A minibinder against reduced coenzyme F420:NADP oxidoreductase

Let us begin with the surface our binder covers. On reduced coenzyme F420:NADP oxidoreductase, it spans a phenylalanine-rich loop, a few helical residues, and a stretch near the C-terminus that includes a tryptophan. The binder is a mostly helical chain of 69 residues. Every structure and binding outcome here comes from computation, not experiment.

The target sequence: MTGITIIGAGSMGRAIGTRAVAAGRRIQLLDRDPDKARSLAVQLGGDILTGAVGDAPDGDIVVLAVPFESAKAVVRSYGDALAGRTIVDISNPVDFATFDSLVVPPGTSAAEIIADLAPDSASVVKAFNTTFAETLTEGKVAGQPLDVFIAGDDAEAKRAVANLVEEMGLRPIDVGPLRRAQELEGFQFLMMTLQADPAKQDFNWNTGLKILTPI

The starting binder: SAQALFKAKLAGLPNRRVYSIFKNQNFDIMAQMLKHRAEEKFRKRFGLTEEEYEIIKKVVEEVQEEMRQ

Predicted structure:
């Protein structure tokens, strides 16, 4: 089994860690505060090594379970240590001060910006950005497995992430090249506006995104 | 989980209007809004008095502190 490095021990790091333990994956969990990573690893159980951000990544898949600004800083700091690895961007670049837009300009995405910062030989994949952390921890919405949309320019990297998603008990959907992250980030922001609208009681629950196909 | 603790703290509030407004809200979104958004704008979005704002702010802070342990 390919090992996974999870960077960030916040809500999404916990959610992805929970699914990775359920998948039986070997996990390296890193945080700026290594005591936080250790505490989370104890709670999760499983095959987890912990450390601090700055420790060399052990995993072929490196999940950036941190906010967009932190993800940029992490990629810059690691540099060539990320060469040849699959980098998973889970971020949603929301402007929380206004809660009316993303912080990235039209025509790009958080994922594409992160890809521009990564070593040329690293492969950036957008995944896990279209779910709330509690919903991902559960792995289901309305009794059905979550859909995980996967965008990226490297077929092998997308296949590796899709395999991980299947092992997590979730449904992977390859949506094409990395530039589809623009739509994924925008759509999750749309979902967040529904979740956070006090007038929309039906959508205040931990809403999940799932594609239904006609038979 | 932080979401579960948030729901539990809200359910225990004597202020039933604050409970009603936030009972189904996502903790992570609320925490990010409170961190980055001016009080006046947060209060306007949720129709809150100053007292009600201080209540929800305190609930979020308590959840954050307990999750650090």
């Amino acid at each position: 089994m390919t090992g996974i490095t999870i960077i960030g021990a916040g809500s999404m790091g916990r959610a992805i860690g929970t699914r990775a333990v359920a998948a039986g994956r070997r996990i390296q969990l890193l945080d700026r505060d290594p005591d936080k990573a250790r505490s989370l690893a104890v709670q999760l159980g499983g095959d987890i090594l912990t450390g601090a951000v700055g420790d060399a990544p052990d995993g072929d898949i490196v999940v950036l379970a941190v906010p967009f600004e932190s993800a940029k800083a992490v990629v810059r700091s690691y540099g060539d240590a990320l060469a040849g690895r699959t980098i998973v961007d889970i971020s949603n670049p929301v402007d929380f001060a206004t809660f009316d837009s993303l912080v990235v300009p039209p025509g790009t995405s958080a994922a594409e910006i992160i890809a521009d910062l990564a070593p040329d030989s690293a492969s950036v994949v957008k995944a896990f950005n279209t779910t709330f952390a509690e919903t991902l921890t559960e792995g289901k919405v309305a009794g059905q497995p979550l859909d995980v949309f996967i965008a990226g320019d490297d077929a092998e990297a997308k296949r590796a992430v899709a395999n991980l998603v299947e092992e997590m008990g979730l449904r992977p959907i390859d949506v094409g090249p990395l530039r589809r992250a623009q739509e994924l980030e925008g759509f999750q922001f749309l979902m967040m506006t529904l979740q956070a609208d006090p007038a929309k009681q039906d959508f205040n629950w931990n809403t999940g995104l799932k594609i239904l196909t006609p038979i | 989980s932080a979401q579960a603790l948030f729901k539990a703290k809200l359910a225990g509030l004597p202020n039933r209007r604050v409970y009603s407004i936030f009972k189904n809200q996502n903790f992570d979104i609320m925490a990010q809004m409170l961190k980055h958004r001016a009080e006046e704008k947060f209060r306007k979005r949720f129709g809150l008095t100053e007292e009600e704002y201080e209540i929800i702010k305190k609930v979020v802070e308590e959840v954050q502190e307990e999750m650090r342990q």

At the outset, the binder's I29 sits against the target's F99, F132 and M192, with polar and nonpolar contacts around it. Each design is built on the best one so far, the incumbent, and compared with it. Substitutions always refer to the binder.

Design 1. We start with Q25R, M33F and R45V. The loop residue Q25 rests on the target's A196, while M33 in helix 3 and R45 in helix 4 both lean on the target's F99. When these substitutions are introduced, the predicted complex is far weaker. The binder cannot be placed reliably, so we have no new contacts to read. Changing two partners of F99 may spoil the fit, but no single cause is isolated.

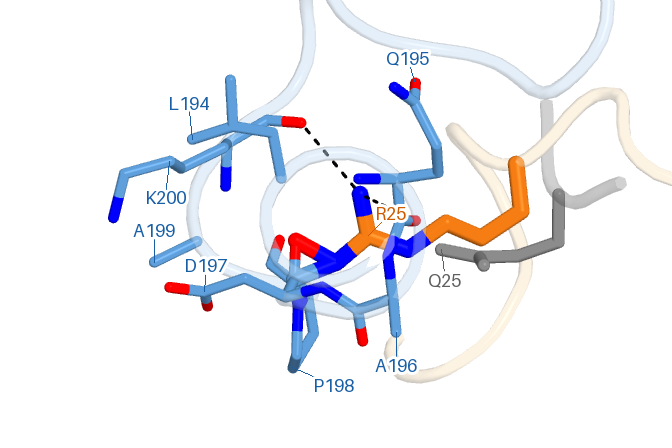
Q25R near target residues Q195, A196 and P198, with the old side chain gray, the new one orange and the target blue. Here and below, any dashes link polar atoms that lie close in one sampled model; the text goes by what most predictions agree on, which may be fewer bonds.

Design 2. Next come H36V, R37F and R45L. H36, in helix 3, lies against the target's F96, the loop residue R37 hydrogen-bonds to the backbone of the target's A97 and T98, and R45 meets its F99. Judged against the incumbent, this variant's predicted hold is much looser. No dependable binding arrangement emerges. All three replacements are nonpolar, so simply adding hydrophobicity along this loop seems insufficient.

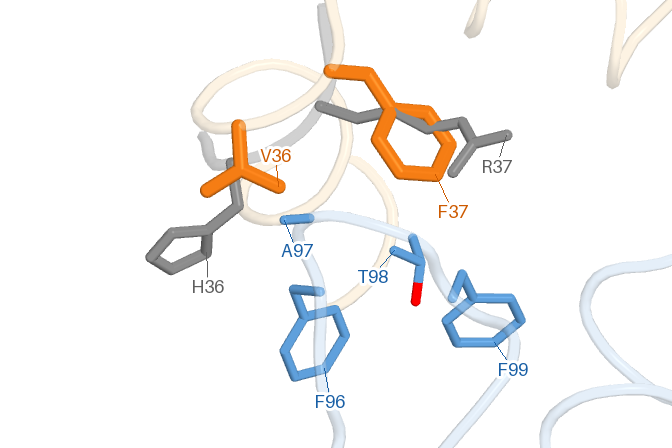
R37F and H36V beside target residues F96 to F99.

Design 3. Now take Q25N and R37M, changing the glutamine on the target's A196 and the arginine bonded to its A97 and T98. With both in place, predicted binding is stronger, and this becomes the incumbent. N25 only grazes the target, while M37 lies against A97 and T98, and the binder's R45 gains a hydrogen bond to the backbone of the target's F99. Methionine may cover the loop without the cost of burying a charge, though the two substitutions share the credit.

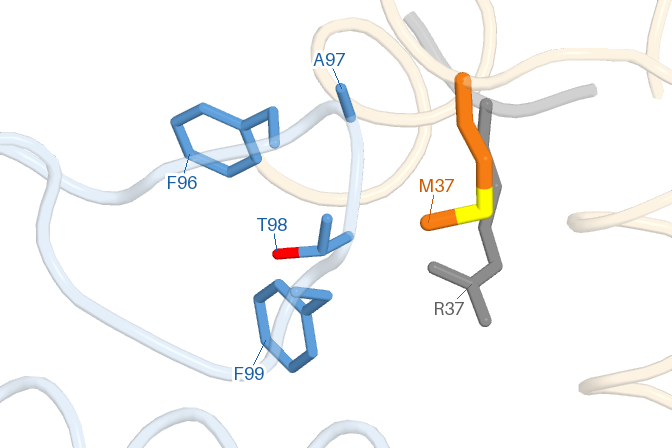
R37M beside target residues F96 to F99.

Design 4. Consider S1H, M33W and H36W. The N-terminal S1 hydrogen-bonds to the target's E134, while M33 and H36 contact its F99 and F96. Here is the computed call: binding is sharply down. The binder's position becomes uncertain. Two tryptophans may be too bulky for this face of helix 3, but the change at the terminus could also contribute.

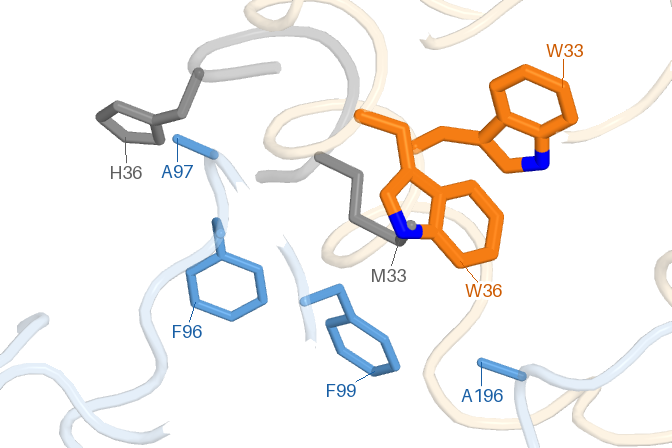
H36W and M33W laid onto the earlier design's pose, near target residues F96, A97 and F99.

Design 5. Here we have Q32M, M37Q and K41T. Q32, in helix 3, rests on the target's F96. M37 covers the target's A97 and T98, which K41 in helix 4 just brushes. In our computational screen, the combination is predicted to weaken binding greatly. There is no trustworthy model of the complex, and this design alone cannot tell us which substitution matters.

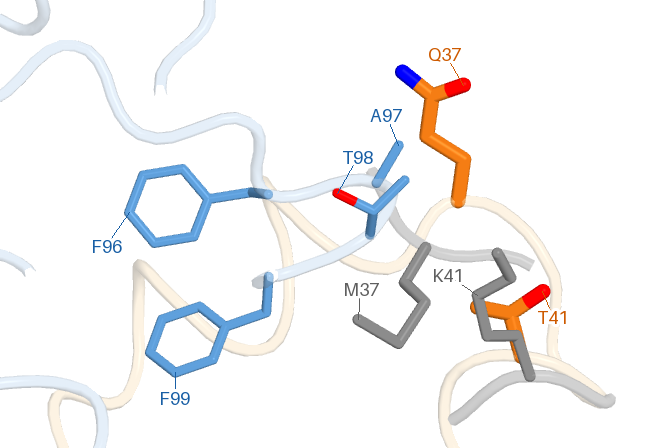
M37Q and K41T laid onto the earlier design's pose, beside target residues F96 to F99.

Design 6. We turn to N25P, at a loop position in faint contact with the target's Q195, A196 and W205. This mutant is classed as affinity-enhancing by prediction, and it takes over as incumbent. P25 nestles against the target's A196 and P198. The binder's N26 gains a backbone-to-backbone hydrogen bond with the target's Q195, and its Q3 and K7 reach the target's W205, although Q3 leaves E134 and the binder's N24 loses a bond to the target's Q201. Proline probably steadies the loop while offering a nonpolar surface to a nonpolar patch.

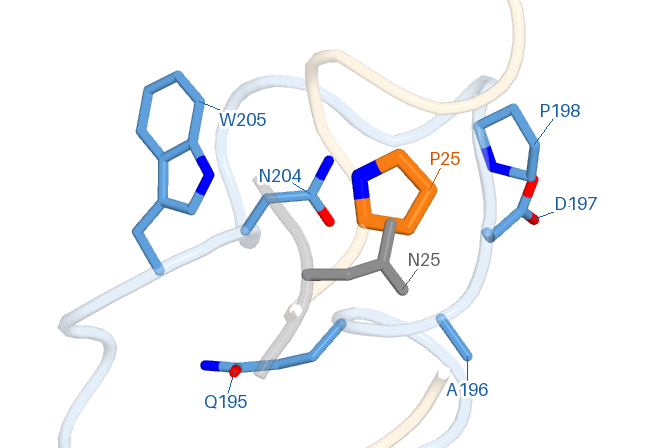
N25P near target residues Q195, A196, P198 and W205.

Design 7. P25M and N26H alter that same loop, where P25 meets the target's A196 and P198 and N26 hydrogen-bonds to its Q195. When the pair is introduced, the modelled complex is about as tight as before, so the incumbent stays. M25 keeps the A196 contact. H26 gives up Q195 for the target's F132 and W205, while the binder's N24 picks up hydrogen bonds to the target's Q195 and Q201. Gains and losses appear to cancel.

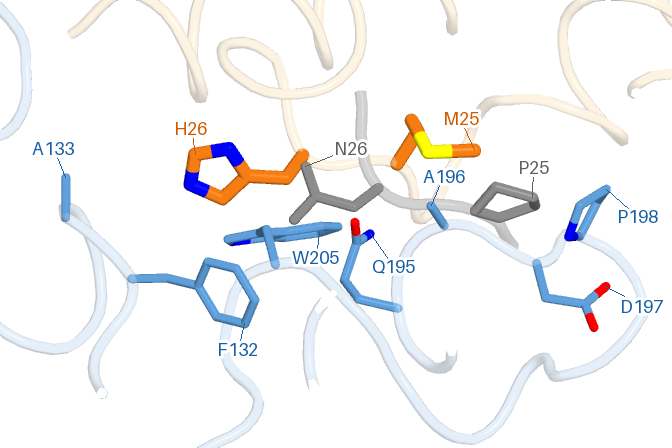
P25M and N26H near target residues F132, Q195, A196, P198 and W205.

Design 8. The substitutions are K7V, Q32E and K58R. K7, in helix 1, lies on the target's W205, Q32 lies on its F96, and K58 in helix 5 has no lasting target contact. Set against the incumbent, the variant's computed hold is firmer, and we carry all three forward. V7 only skims W205, E32 stays on F96, and R58 remains out of steady contact. Elsewhere, the binder's K23 and N24 now hydrogen-bond to the target's Q201, and N24 pairs backbone to backbone with W205, while P25 loses the target's P198 and N26 loses some bonding to its Q195. That rearrangement may explain the gain, but we cannot assign it to one substitution.

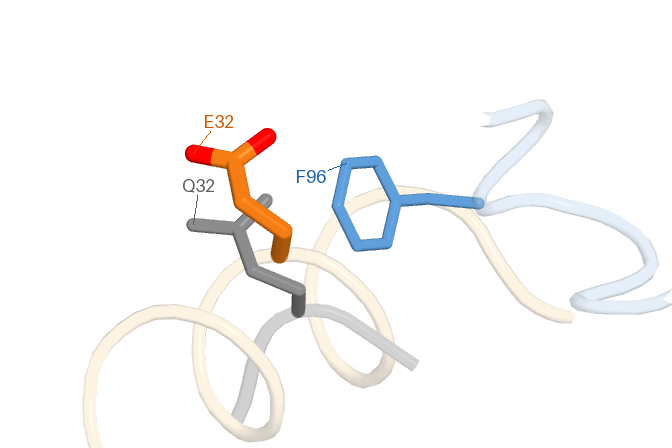
Q32E beside the target's F96.

Design 9. Now N26R. This loop asparagine sits against the target's F132 and W205, with a backbone hydrogen bond to its Q195. With arginine in place, predicted binding is weaker than the incumbent's. R26 keeps those neighbors and adds a salt bridge to the target's E134. However, the binder's S1 loses its bond to E134, its K23 and N24 lose theirs to the target's Q201, and its D28 ends up near the like-charged E134. The new bridge seems to displace more than it supplies.

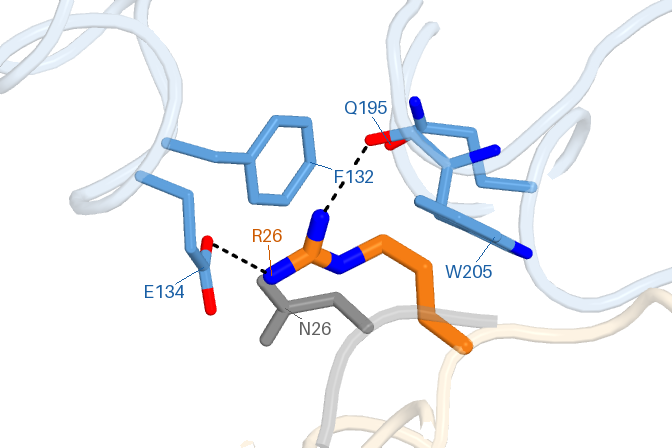
N26R among target residues F132, E134, Q195 and W205.

Design 10. Take S1A with N24D. S1 bonds to the target's E134, while the loop residue N24 bonds to its Q201 and W205 and touches its N204. The predicted call for this pair is that binding is steeply down. A1 hardly reaches E134, D24 keeps only the backbone bond to W205, and the binder's K23, P25 and N26 all lose contacts. Alanine has no hydroxyl, and aspartate trades an amide donor for a charge, so either could loosen this polar network.

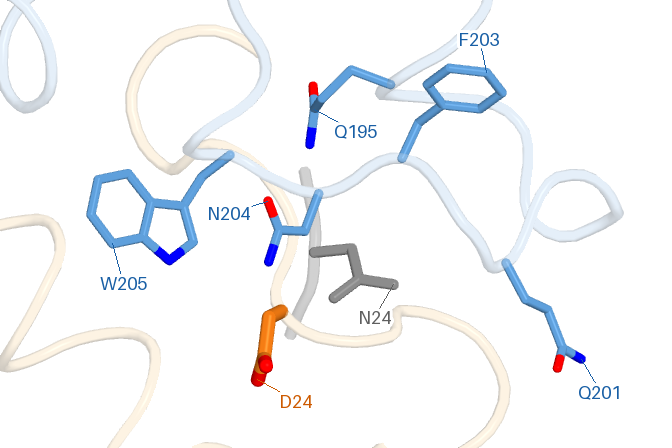
N24D near target residues Q201, N204 and W205.

Design 11. We move to I21Y, M30F and R45D. I21, in helix 2, rests on the target's P198, and M30, in helix 3, grazes its A196. R45 lies on the target's F99 and bonds to the backbone of T98 and F99. Our screen predicts that this set weakens binding severely. The model no longer settles on a credible placement. Aspartate cannot donate arginine's hydrogen bonds, and the added rings may crowd the interface, but these effects are not separated.

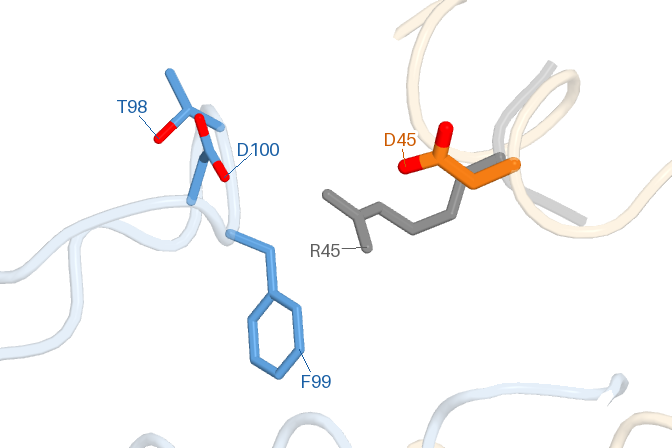
R45D laid onto the earlier design's pose, beside target residues T98, F99 and D100.

Design 12. Here is M37Q by itself, replacing the methionine over the target's A97 and T98. The computed classification for this mutant is strongly affinity-reducing. Again the binder has no reliable placement, but now one substitution is responsible, and it may account for design 5 too. Glutamine presumably offers neither methionine's nonpolar surface nor the reach of the original arginine.

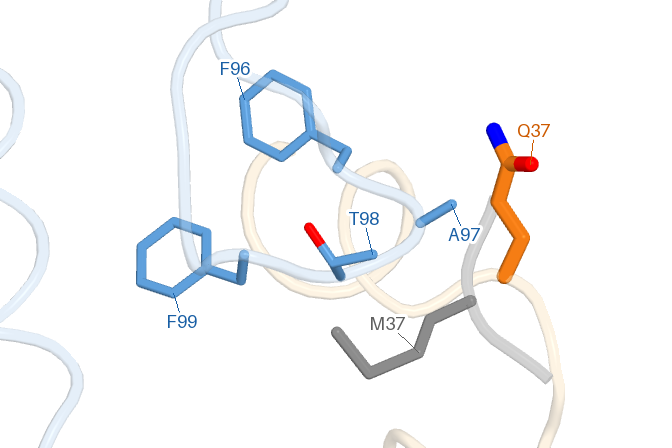
M37Q laid onto the earlier design's pose, beside target residues F96 to F99.

Design 13. Next is Q3R, in helix 1, where glutamine touches the target's E134 and W205. When it is introduced, the predicted complex is weaker. R3 keeps both contacts and forms a salt bridge with E134. The binder's loop gains contacts with the target's Q195 and P198, but K23, N24 and N26 lose the target's Q201, N204 and F132, respectively. As in design 9, pairing an arginine with E134 appears to shift the binder unfavorably.

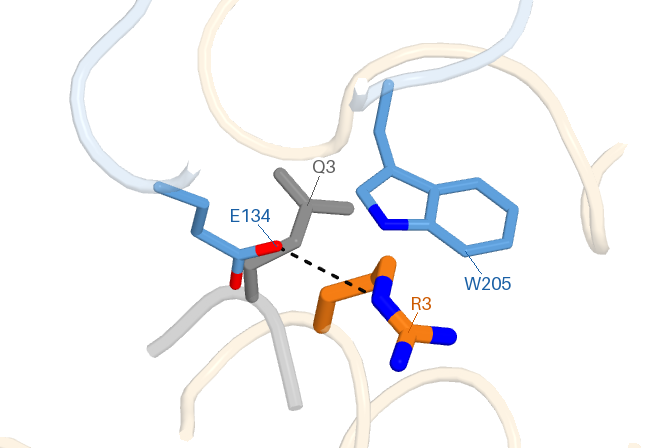
Q3R beside target residues E134 and W205.

Design 14. Now we combine Q3E, P25N and D28T. Q3 meets the target's E134 and W205, P25 meets its A196, and D28, in helix 3, hydrogen-bonds to its S11. Compared with the incumbent, the variant's modelled hold is far looser. E3 puts a negative charge near E134, T28 has no steady contact, and N25 stays on A196, while the binder's K23 and N24 lose bonds to the target. Repulsion, a more flexible loop and the missing S11 bond could all contribute.

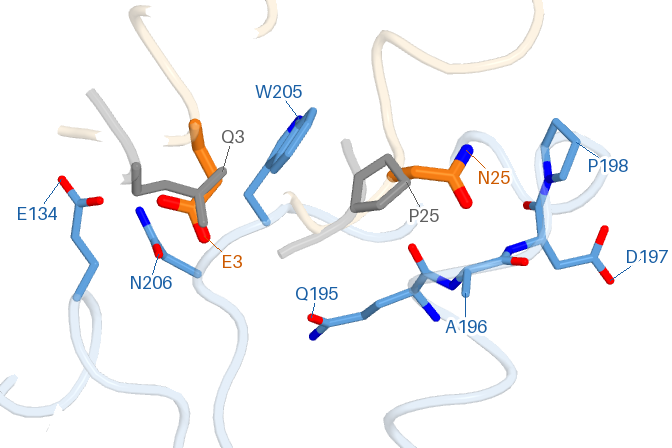
P25N and Q3E near target residues E134, A196, P198 and W205.

Design 15. Consider S20Y, D28L and M37F. S20, in helix 2, brushes the target's Q201, D28 bonds to its S11, and M37 covers its A97 and T98. With these in place, predicted binding is much weaker than the incumbent's. Y20 still only brushes Q201, and F37 extends its contact to the target's F99, but L28 cannot hydrogen-bond to S11. That loss is shared with design 14, making it a suspect, although D28 is not changed alone in either.

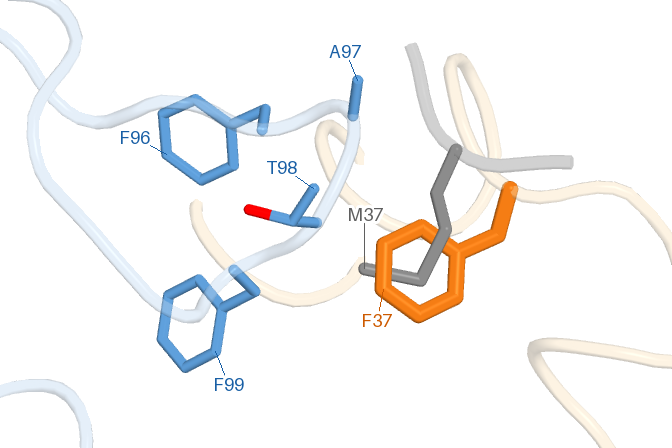
M37F beside target residues F96 to F99.

Design 16. S1G removes the side chain from the serine that bonds to the target's E134. Here the computed call is that binding is down. G1 makes only glancing contact with E134, and no other contact changes stand out. The serine's hydrogen bond therefore seems useful, which also fits design 10.

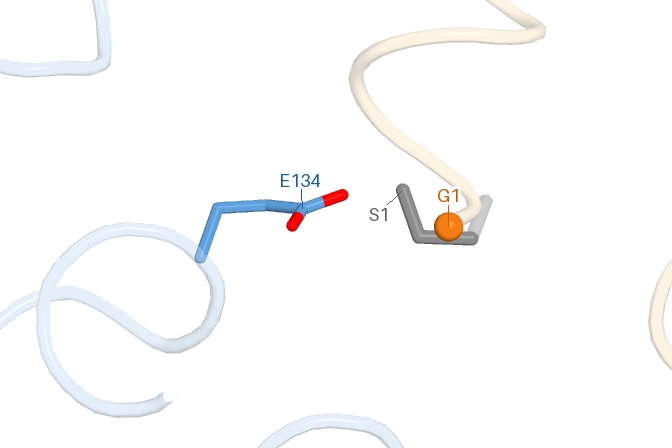
S1G beside the target's E134.

The best overall is design 8, carrying K7V, Q25P, Q32E, R37M and K58R. It is predicted to bind far better than the starting binder, with a confidently modelled interface.

Its sequence: SAQALFVAKLAGLPNRRVYSIFKNPNFDIMAEMLKHMAEEKFRKRFGLTEEEYEIIKRVVEEVQEEMRQ

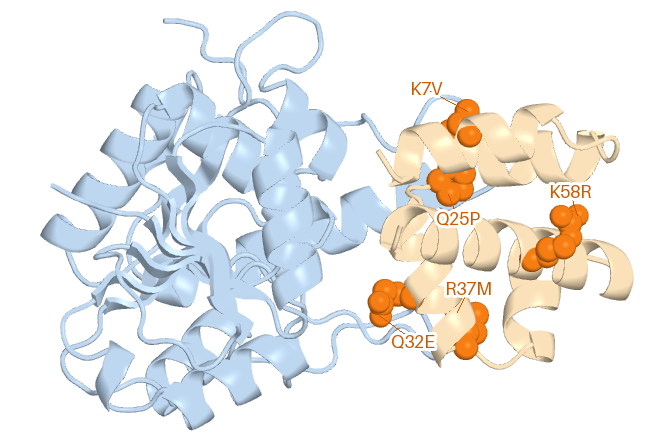
The final complex, with the target pale blue, the binder pale orange and side chains that differ from the start as orange spheres.

So what does this target want? At its F96 to F99 loop, the predictions favor methionine at binder position 37, and strongly disfavor glutamine there. The binder's I29, E32, M33, H36 and R45 complete that face, with arginine supplying hydrogen bonds to the target's backbone. Bulkier or otherwise different replacements at 33, 36 and 45 fare poorly, though only combinations are tested, and I29 is never varied.

Around the target's Q195 to W205, the predictions favor proline at binder position 25, with methionine tolerated alongside H26. They also support keeping the polar K23, N24 and N26, while the binder's I21 and F46 cover the target's P198.

At the rim, they favor the binder's S1 for the target's E134 and, less certainly, its D28 for the target's S11. Avoid arginine at binder positions 3 and 26: each forms a salt bridge with E134, yet loses existing contacts and lowers predicted binding.